The starting design is a 66-residue helical minibinder that rests its second and third helices against the molybdopterin converting factor small subunit from Nocardia.

Target: MTVRFVLPPSWPTLVGADLSELSTQATTIGQALTWLVDQHPIFGERIFDGERLAPWTIVCLNNTHILDLDTPIPAGDHELQIIPALVGG

Starting design: SRRYREAFEGLKRAYARLVREVPLSRAQRELLRALVNAYGINLAEGDERSMNLVRKLFNEQARAVQ

Computed backbone of the complex, before any changes:
């Protein structure tokens, strides 16, 4: 299962890198997001609140709002979109 | 643009009405509020893709609680 990340436009500036082609193989949302944070630890506090998805960030798989990290990613290619929901996030 | 700013004001009004008129659970109220906030943040960033998705999600959730 291939997941391509769609990130907030300000995030490439935070890390000084082009993030437009970032993708990984994952079987759950949590696995995909953990991979992203492993690549760029500065995103960790924006995405996670402890071991759960942060309430200040909206995560969508293809256009479906995701509430649980254990949500399985089906076969095929997907987009995982991260949308900030609080100033400063 | 004026269209997106007007949509943001509409979402804020819809949220205020729902909080006043519907017995929302804490989770429902928090999600609806987060969606309005996300719209405003992404309006400031010019991220139209995220704005459109957030508006769609708000409308879906608003229908679900009524």
């Amino acid at each position: 299962m291939t997941v391509r990340f769609v990130l907030p436009p300000s995030w490439p500036t935070l890390v000084g890198a082009d993030l437009s082609e970032l993708s990984t193989q994952a079987t759950t949302i949590g696995q995909a997001l953990t991979w992203l944070v492993d690549q760029h630890p500065i995103f960790g506090e924006r995405i996670f609140d402890g071991e759960r998805l942060a309430p200040w960030t909206i995560v969508c798989l293809n256009n479906t709002h995701i509430l649980d990290l254990d949500t399985p990613i089906p076969a095929g290619d997907h987009e995982l979109q991260i949308i900030p929901a609080l100033v400063g996030g | 643009s004026r269209r997106y700013r007007e949509a943001f004001e509409g979402l804020k009004r819809a949220y205020a009405r729902l909080v006043r008129e519907v017995p929302l659970s804490r989770a429902q109220r928090e999600l609806l509020r987060a969606l309005v906030n996300a719209y405003g943040i992404n309006l400031a960033e010019g991220d139209e893709r995220s704005m459109n998705l957030v508006r769609k999600l708000f409308n879906e959730q608003a229908r679900a609680v009524q």

Helix 2 lies along target Ile58 and the stretch from target Pro84 to Val87. Helix 3 crosses the target's strands, covering its Ile83 and reaching its Glu79 and Gln81. All structures and effects here come from computer prediction, and none has been confirmed by experiment. Changes are always to the binder, and target residues are identified as such.

## Candidate 1: Helix 1 and its loop

Problem: Ala16 in helix 1 and Val22 in the next loop make no steady target contact. What does A16P+V22M do?

Solution: Predicted binding is essentially unchanged, and the starting design remains the working design. Neither new residue engages the target, which may explain why even a helix-disrupting proline passes.

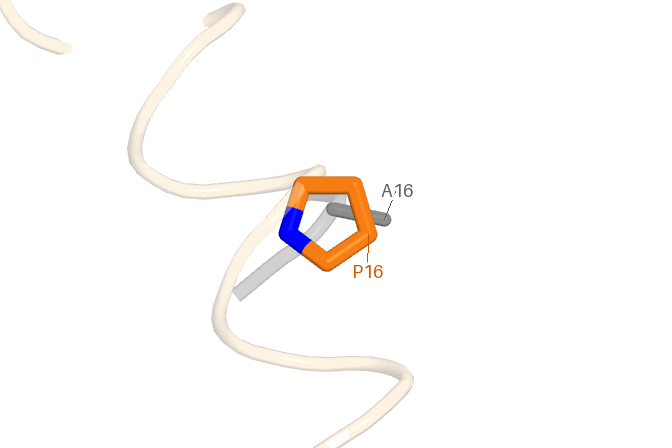
A16P, with the old side chain gray and the new one orange; target residues, blue in other close-ups, are too distant to appear. The close-ups each come from a single predicted structure, whose polar contacts are dashed; the discussion ignores those that don't recur across predictions.

## Candidate 2: Positions 31, 47 and 49

Problem: Leu31 touches target His65, and Asp47 target Pro9. Arg49 lies against target Val6, near target Arg4, and forms a salt bridge with target Glu79. How does L31P+D47Y+R49H fare?

Solution: It gives a predicted loss. Tyr47 still meets target Pro9, but Pro31 loses its contact and His49 only grazes target Gln81. The missing salt bridge and a proline in helix 2 are both plausible causes.

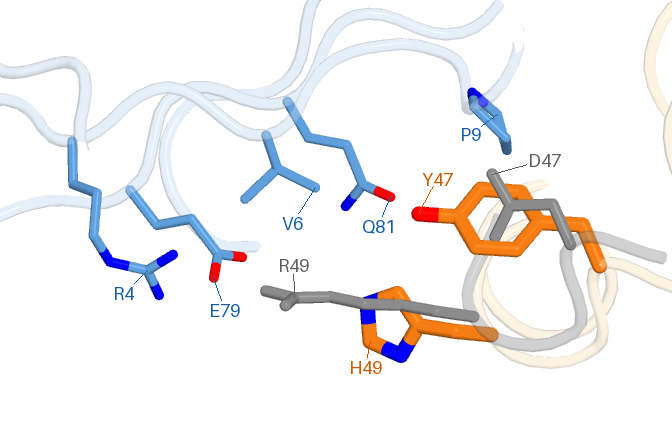
R49H and D47Y with target Arg4, Val6, Pro9, Glu79 and Gln81.

## Candidate 3: Three aromatic rings

Problem: Ala38 sits against target Ala85, Asn42 brushes target Ile83 and Pro84, and Val54 rests on target Ile83. What follows from A38H+N42F+V54Y?

Solution: Predicted binding is sharply reduced, with no reliable bound structure. Three rings may overcrowd this patch, though their effects cannot be separated here.

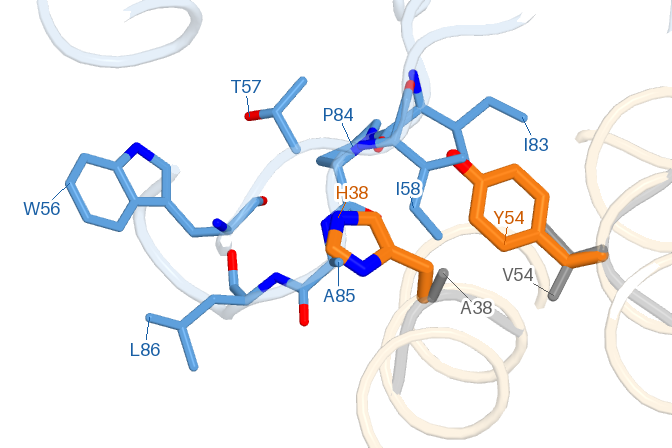
A38H and V54Y laid onto the working design's pose, near target Ile58 and Ile83 to Leu86.

## Candidate 4: Methionine at 38

Problem: What does A38M alone do where alanine meets target Ala85?

Solution: The predicted loss is large, and the binder has no dependable placement. Even a flexible side chain fails, suggesting that helix 2 approaches too closely for much more than a methyl group.

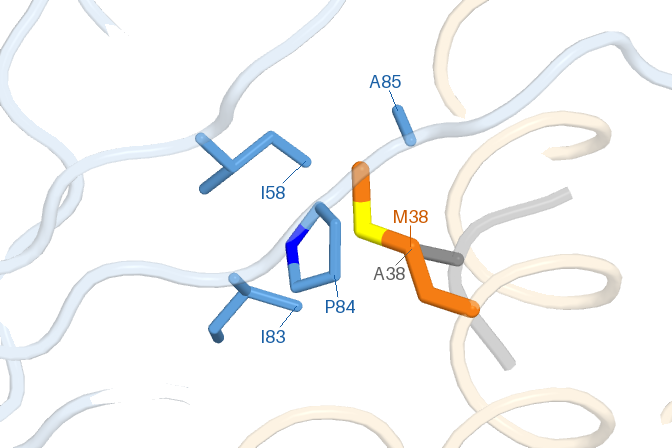
A38M with target Ile58, Ile83, Pro84 and Ala85.

## Candidate 5: Two leucines

Problem: Leu35 contacts target Ile58, while Leu53 spans target Cys60, Asn63 and Ile83. What comes of L35R+L53V?

Solution: Predicted binding is reduced. Arg35 trades its old contact for a hydrogen bond to target His65, and Val53 reaches only target Ile83. Asn42 also bonds to the backbone of target Pro84, but these polar gains apparently cannot repay the lost packing.

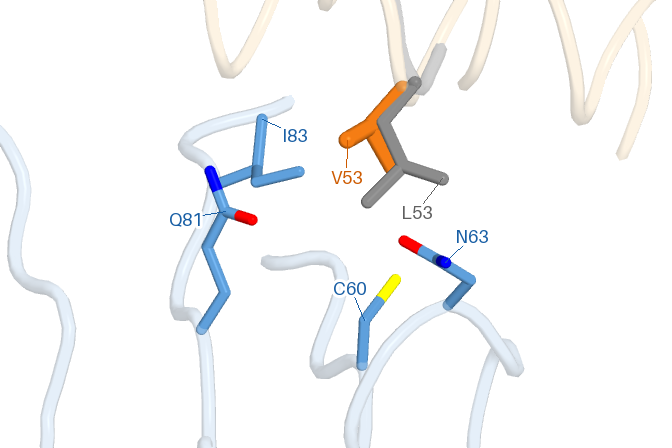
L53V with target Cys60, Asn63, Gln81 and Ile83.

## Candidate 6: Positions 15 and 42

Problem: Tyr15 has no lasting target contact, and Asn42 only skims target Ile83 and Pro84. How does Y15E+N42Q compare?

Solution: This is a predicted gain and becomes the working design. Gln42 settles against target Ile83, while Glu15 stays off the interface. Asp47 slips from target Pro9, and Arg49 from target Val6 and the like-charged Arg4. Glutamine's reach may help, but neither change is tested alone.

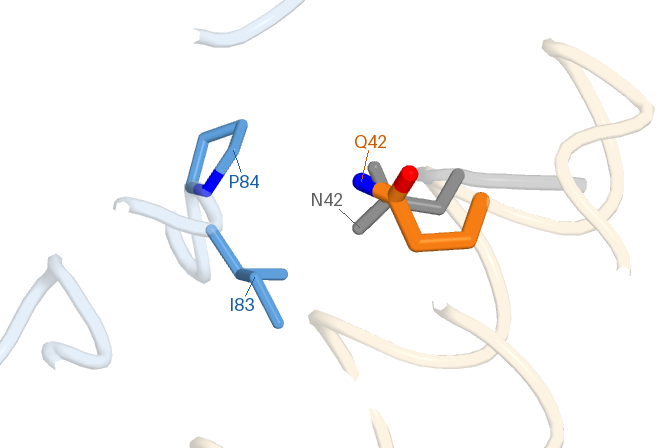
N42Q with target Ile83 and Pro84.

## Candidate 7: Tyrosine at 54

Problem: Val54 leans on target Ile83. What is the effect of V54Y by itself?

Solution: A large predicted loss follows, with no trustworthy complex. The space over target Ile83 probably fits a compact hydrophobic group but not a ring.

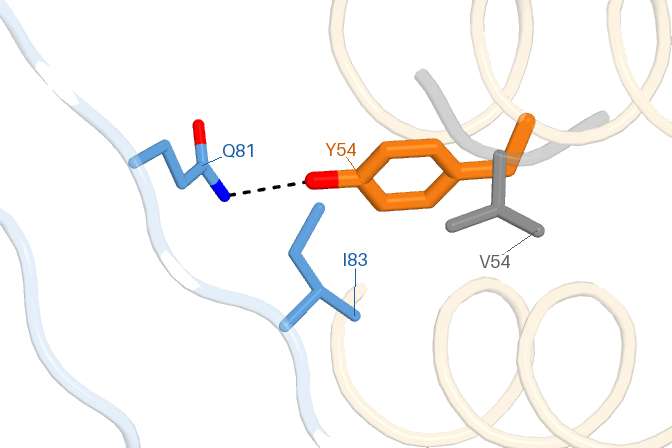
V54Y with target Gln81 and Ile83.

## Candidate 8: Methionine and two charge reversals

Problem: Ile41 covers target Pro84, Ala85 and Leu86. Glu45 grazes target Pro9, and Lys56 target Asn63. What happens with I41M+E45K+K56E?

Solution: Predicted binding is greatly reduced, and the docking becomes uncertain. Methionine may fit the target loop less well than branched isoleucine, although either charge reversal could contribute.

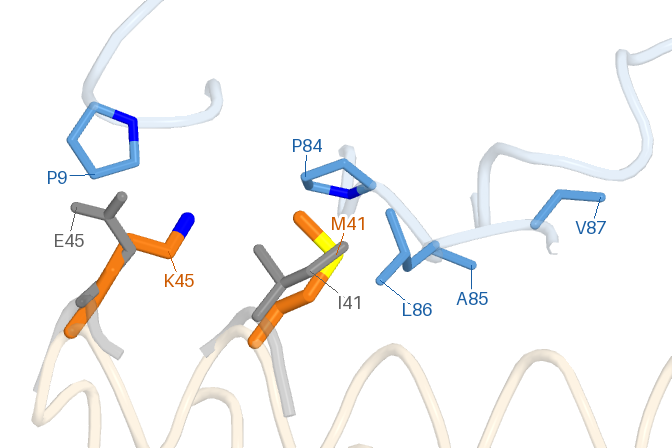
I41M and E45K with target Pro9 and Pro84 to Val87.

## Candidate 9: Positions 32, 61 and 64

Problem: Leu32 in helix 2 and Gln61 and Ala64 in helix 3 all lack steady target contacts. What does L32F+Q61Y+A64Q bring?

Solution: Predicted binding is improved, and all three are carried forward. Tyr61 lies against target His65 and hydrogen-bonds to it, while Leu31 releases that residue and Ser50 gains contact with target Ile83. As the only new residue touching the target, tyrosine is a plausible but unproven contributor.

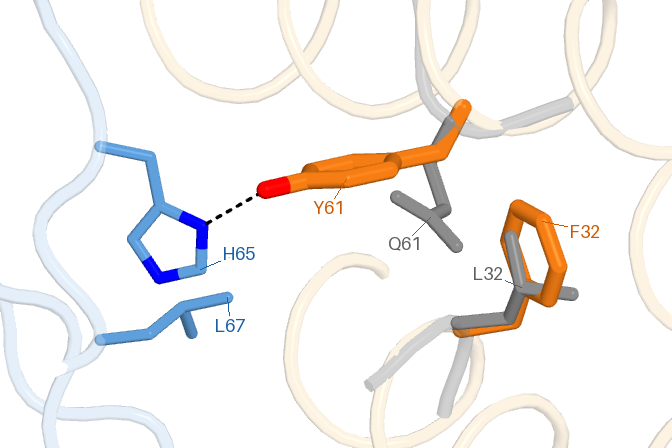
Q61Y and L32F with target His65 and Leu67.

## Candidate 10: Serine and tyrosine in helix 3

Problem: Ser50 hydrogen-bonds to target Gln81 and touches target Ile83, while Tyr61 holds target His65. Where does S50F+Y61H lead?

Solution: It leads to a large predicted loss and no convincing pose. Phenylalanine is bulky and cannot make serine's hydrogen bond, and histidine has less reach than tyrosine; either could matter.

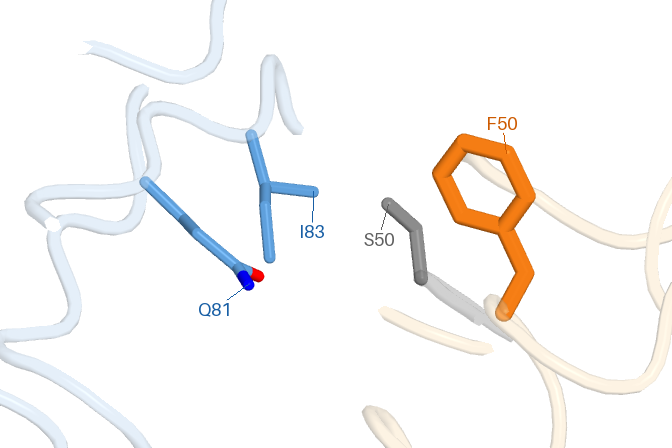
S50F with target Gln81 and Ile83.

## Candidate 11: Three hydrophobic positions

Problem: Leu35 meets target Ile58, Ile41 target Pro84 to Leu86, and Leu57 target His65. How does L35N+I41M+L57R do?

Solution: Predicted binding is heavily reduced, leaving no reliable arrangement. Making both leucines polar probably weakens hydrophobic packing, and I41M is again a suspect.

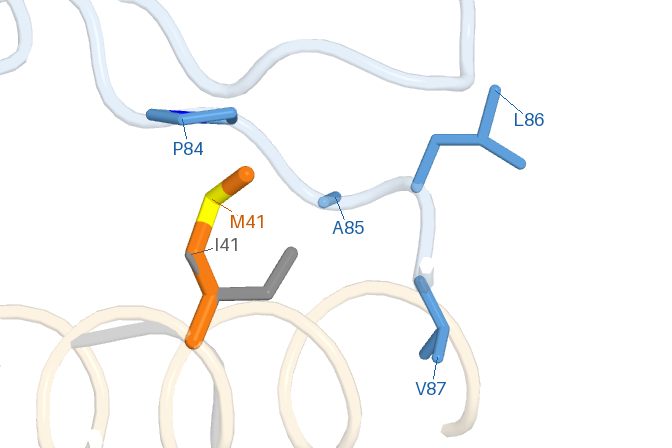
I41M laid onto the working design's pose, beside target Pro84 to Val87.

## Candidate 12: Positions 35, 50 and 54

Problem: Leu35 rests on target Ile58, Ser50 bonds to target Gln81, and both Ser50 and Val54 touch target Ile83. What about L35K+S50N+V54I?

Solution: The result is a steep predicted loss, without a credible complex. Lysine brings charge to a hydrophobic contact, and the two modest enlargements may crowd target Ile83.

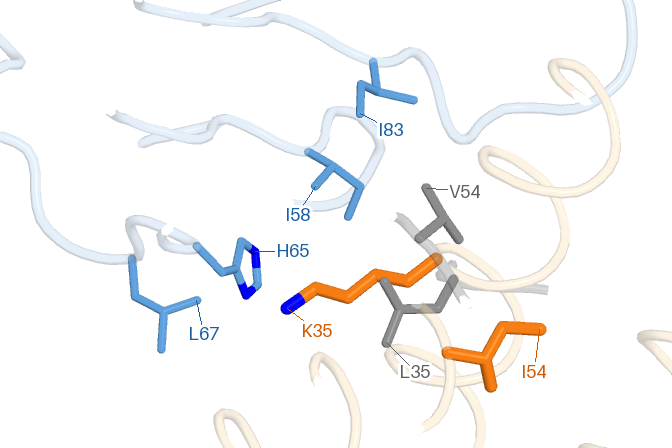
L35K and V54I laid onto the working design's pose, with target Ile58, His65, Leu67 and Ile83.

## Candidate 13: Alanine at 42

Problem: Gln42 lies against target Ile83. What does Q42A do?

Solution: It yields a predicted gain and joins the working design. Ala42 makes no steady contact, but Glu45 now hydrogen-bonds to target Ser10, Asp47 regains target Pro9, and Arg49 regains target Val6. Helix-friendly alanine may let its neighbors settle. Size alone seems an incomplete explanation, since the earlier move from asparagine to the longer glutamine also accompanied a gain.

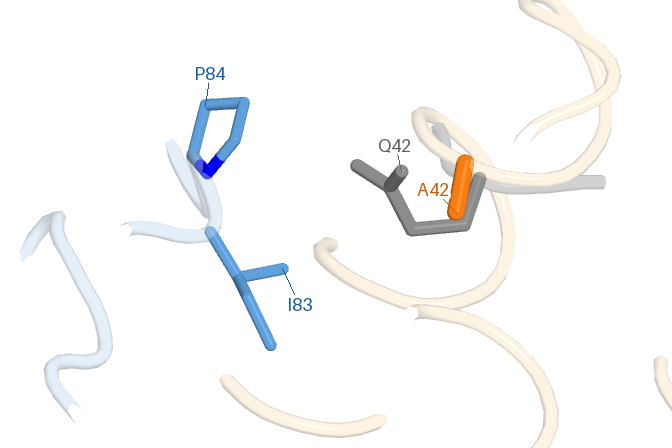
Q42A with target Ile83 and Pro84.

## Candidate 14: Around the start of helix 3

Problem: Asp47 touches target Pro9, and Leu53 target Cys60 and Asn63. Arg49 contacts target Val6, pairs with target Glu79 and hydrogen-bonds to target Gln81. How does D47Y+R49L+L53M turn out?

Solution: Predicted binding is much reduced. Tyr47 covers target Pro8 and Pro9, Leu49 shifts to target Ile83, and Met53 meets target Asn63 and Gln81. Asn37 also loses target Val87. The new packing seemingly cannot replace arginine's polar links.

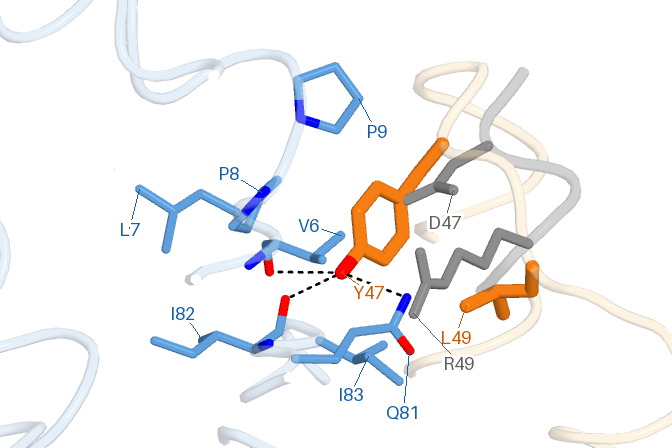
D47Y and R49L with target Val6 to Pro9 and Gln81 to Ile83.

## Candidate 15: Positions 37, 38 and 47

Problem: Asn37 hydrogen-bonds to the backbone of target Ala85 and touches target Val87. Ala38 also meets target Ala85, and Asp47 target Pro9. What results from N37F+A38R+D47I?

Solution: There is a large predicted loss, and no pose can be trusted. Arginine probably overfills position 38, as methionine seemed to, and phenylalanine cannot keep the backbone bond.

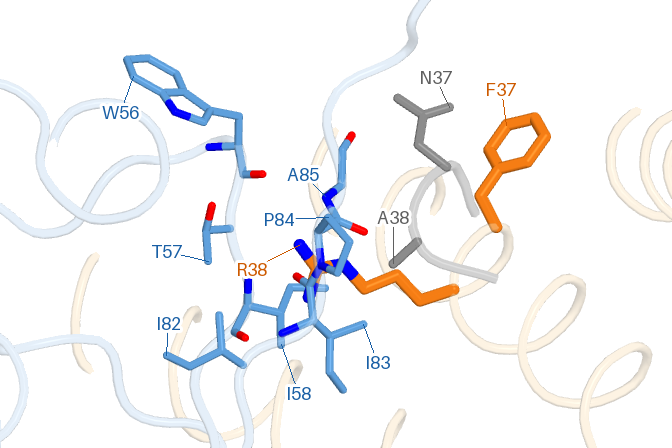
A38R and N37F laid onto the working design's pose, near target Ile58 and Ile82 to Ala85.

## Candidate 16: Positions 45, 49 and 53

Problem: Glu45 engages target Pro9 and Ser10, Arg49 target Val6, Glu79 and Gln81, and Leu53 target Cys60 and Asn63. How does E45K+R49Y+L53M compare?

Solution: Predicted binding is severely reduced, with the binder's placement unresolved. Tyrosine cannot form the salt bridge, and lysine cannot accept a hydrogen bond as glutamate does, so two polar anchors may go together.

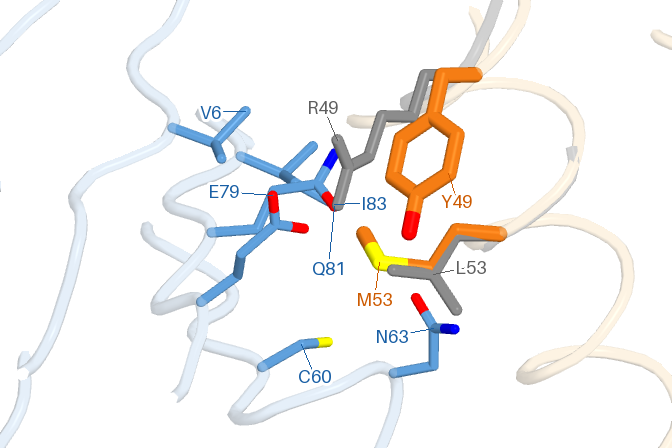
R49Y and L53M laid onto the working design's pose, with target Val6, Cys60, Asn63, Glu79, Gln81 and Ile83.

## Candidate 17: Aspartate and methionine

Problem: Ser50 contacts target Gln81 and Ile83, and Leu53 target Cys60 and Asn63. What does S50D+L53M do?

Solution: This is a predicted loss. Both positions keep their partners, Met53 adds target Ile83, and Lys56 bonds to the backbone of target Asn63. However, hydrogen bonds vanish between Glu45 and target Ser10 and between Arg49 and target Gln81. Aspartate's charge may unsettle that network, though methionine could share responsibility.

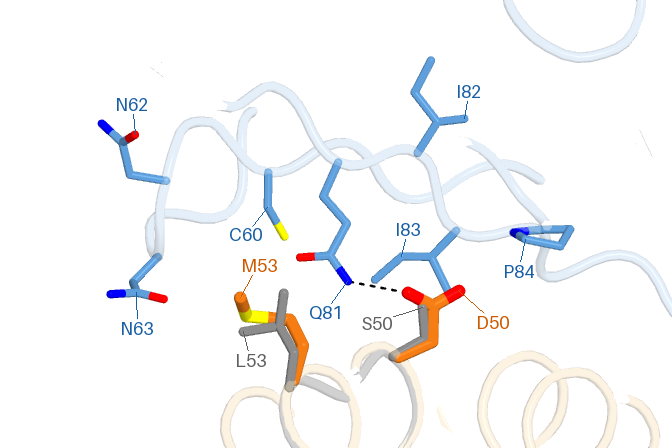
L53M and S50D with target Cys60, Asn63, Gln81 and Ile83.

## What this target wants

Candidate 13 is the best design overall. It carries Y15E+L32F+N42A+Q61Y+A64Q, with a confidently modelled interface and predicted binding far better than at the start.

Final design: SRRYREAFEGLKRAEARLVREVPLSRAQRELFRALVNAYGIALAEGDERSMNLVRKLFNEYARQVQ

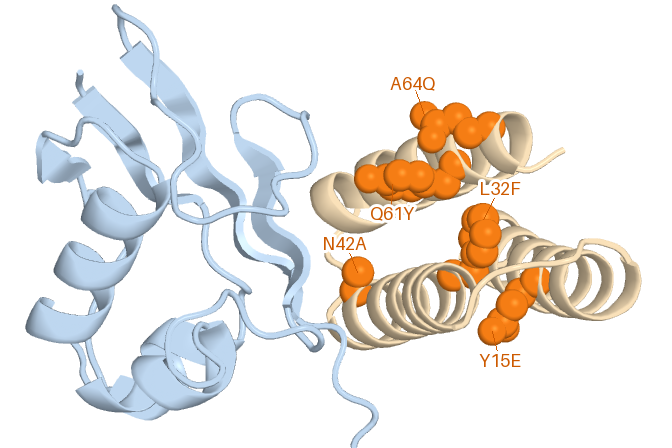
The final complex, target pale blue and binder pale orange, with side chains that differ from the start as orange spheres.

The predictions favor a close-fitting hydrophobic center: Leu35 on target Ile58, Ile41 on target Pro84 to Leu86, Leu53 on target Cys60 and Asn63, and Leu57 on target His65. Single changes give the clearest evidence, supporting small Ala38 against target Ala85, compact Val54 against target Ile83, and alanine over glutamine at 42.

Around that center, they favor polar partners: Arg49 for target Glu79 and Gln81, small neutral Ser50 for target Gln81, Asn37 for the backbone of target Ala85, Glu45 for target Ser10, and Tyr61 for target His65. These preferences, like those for the leucines and isoleucine, rest on combined changes and are less certain.

The predictions argue against bulk at 38 or 54, polar replacements for Leu35, and trading Arg49's salt bridge for extra packing.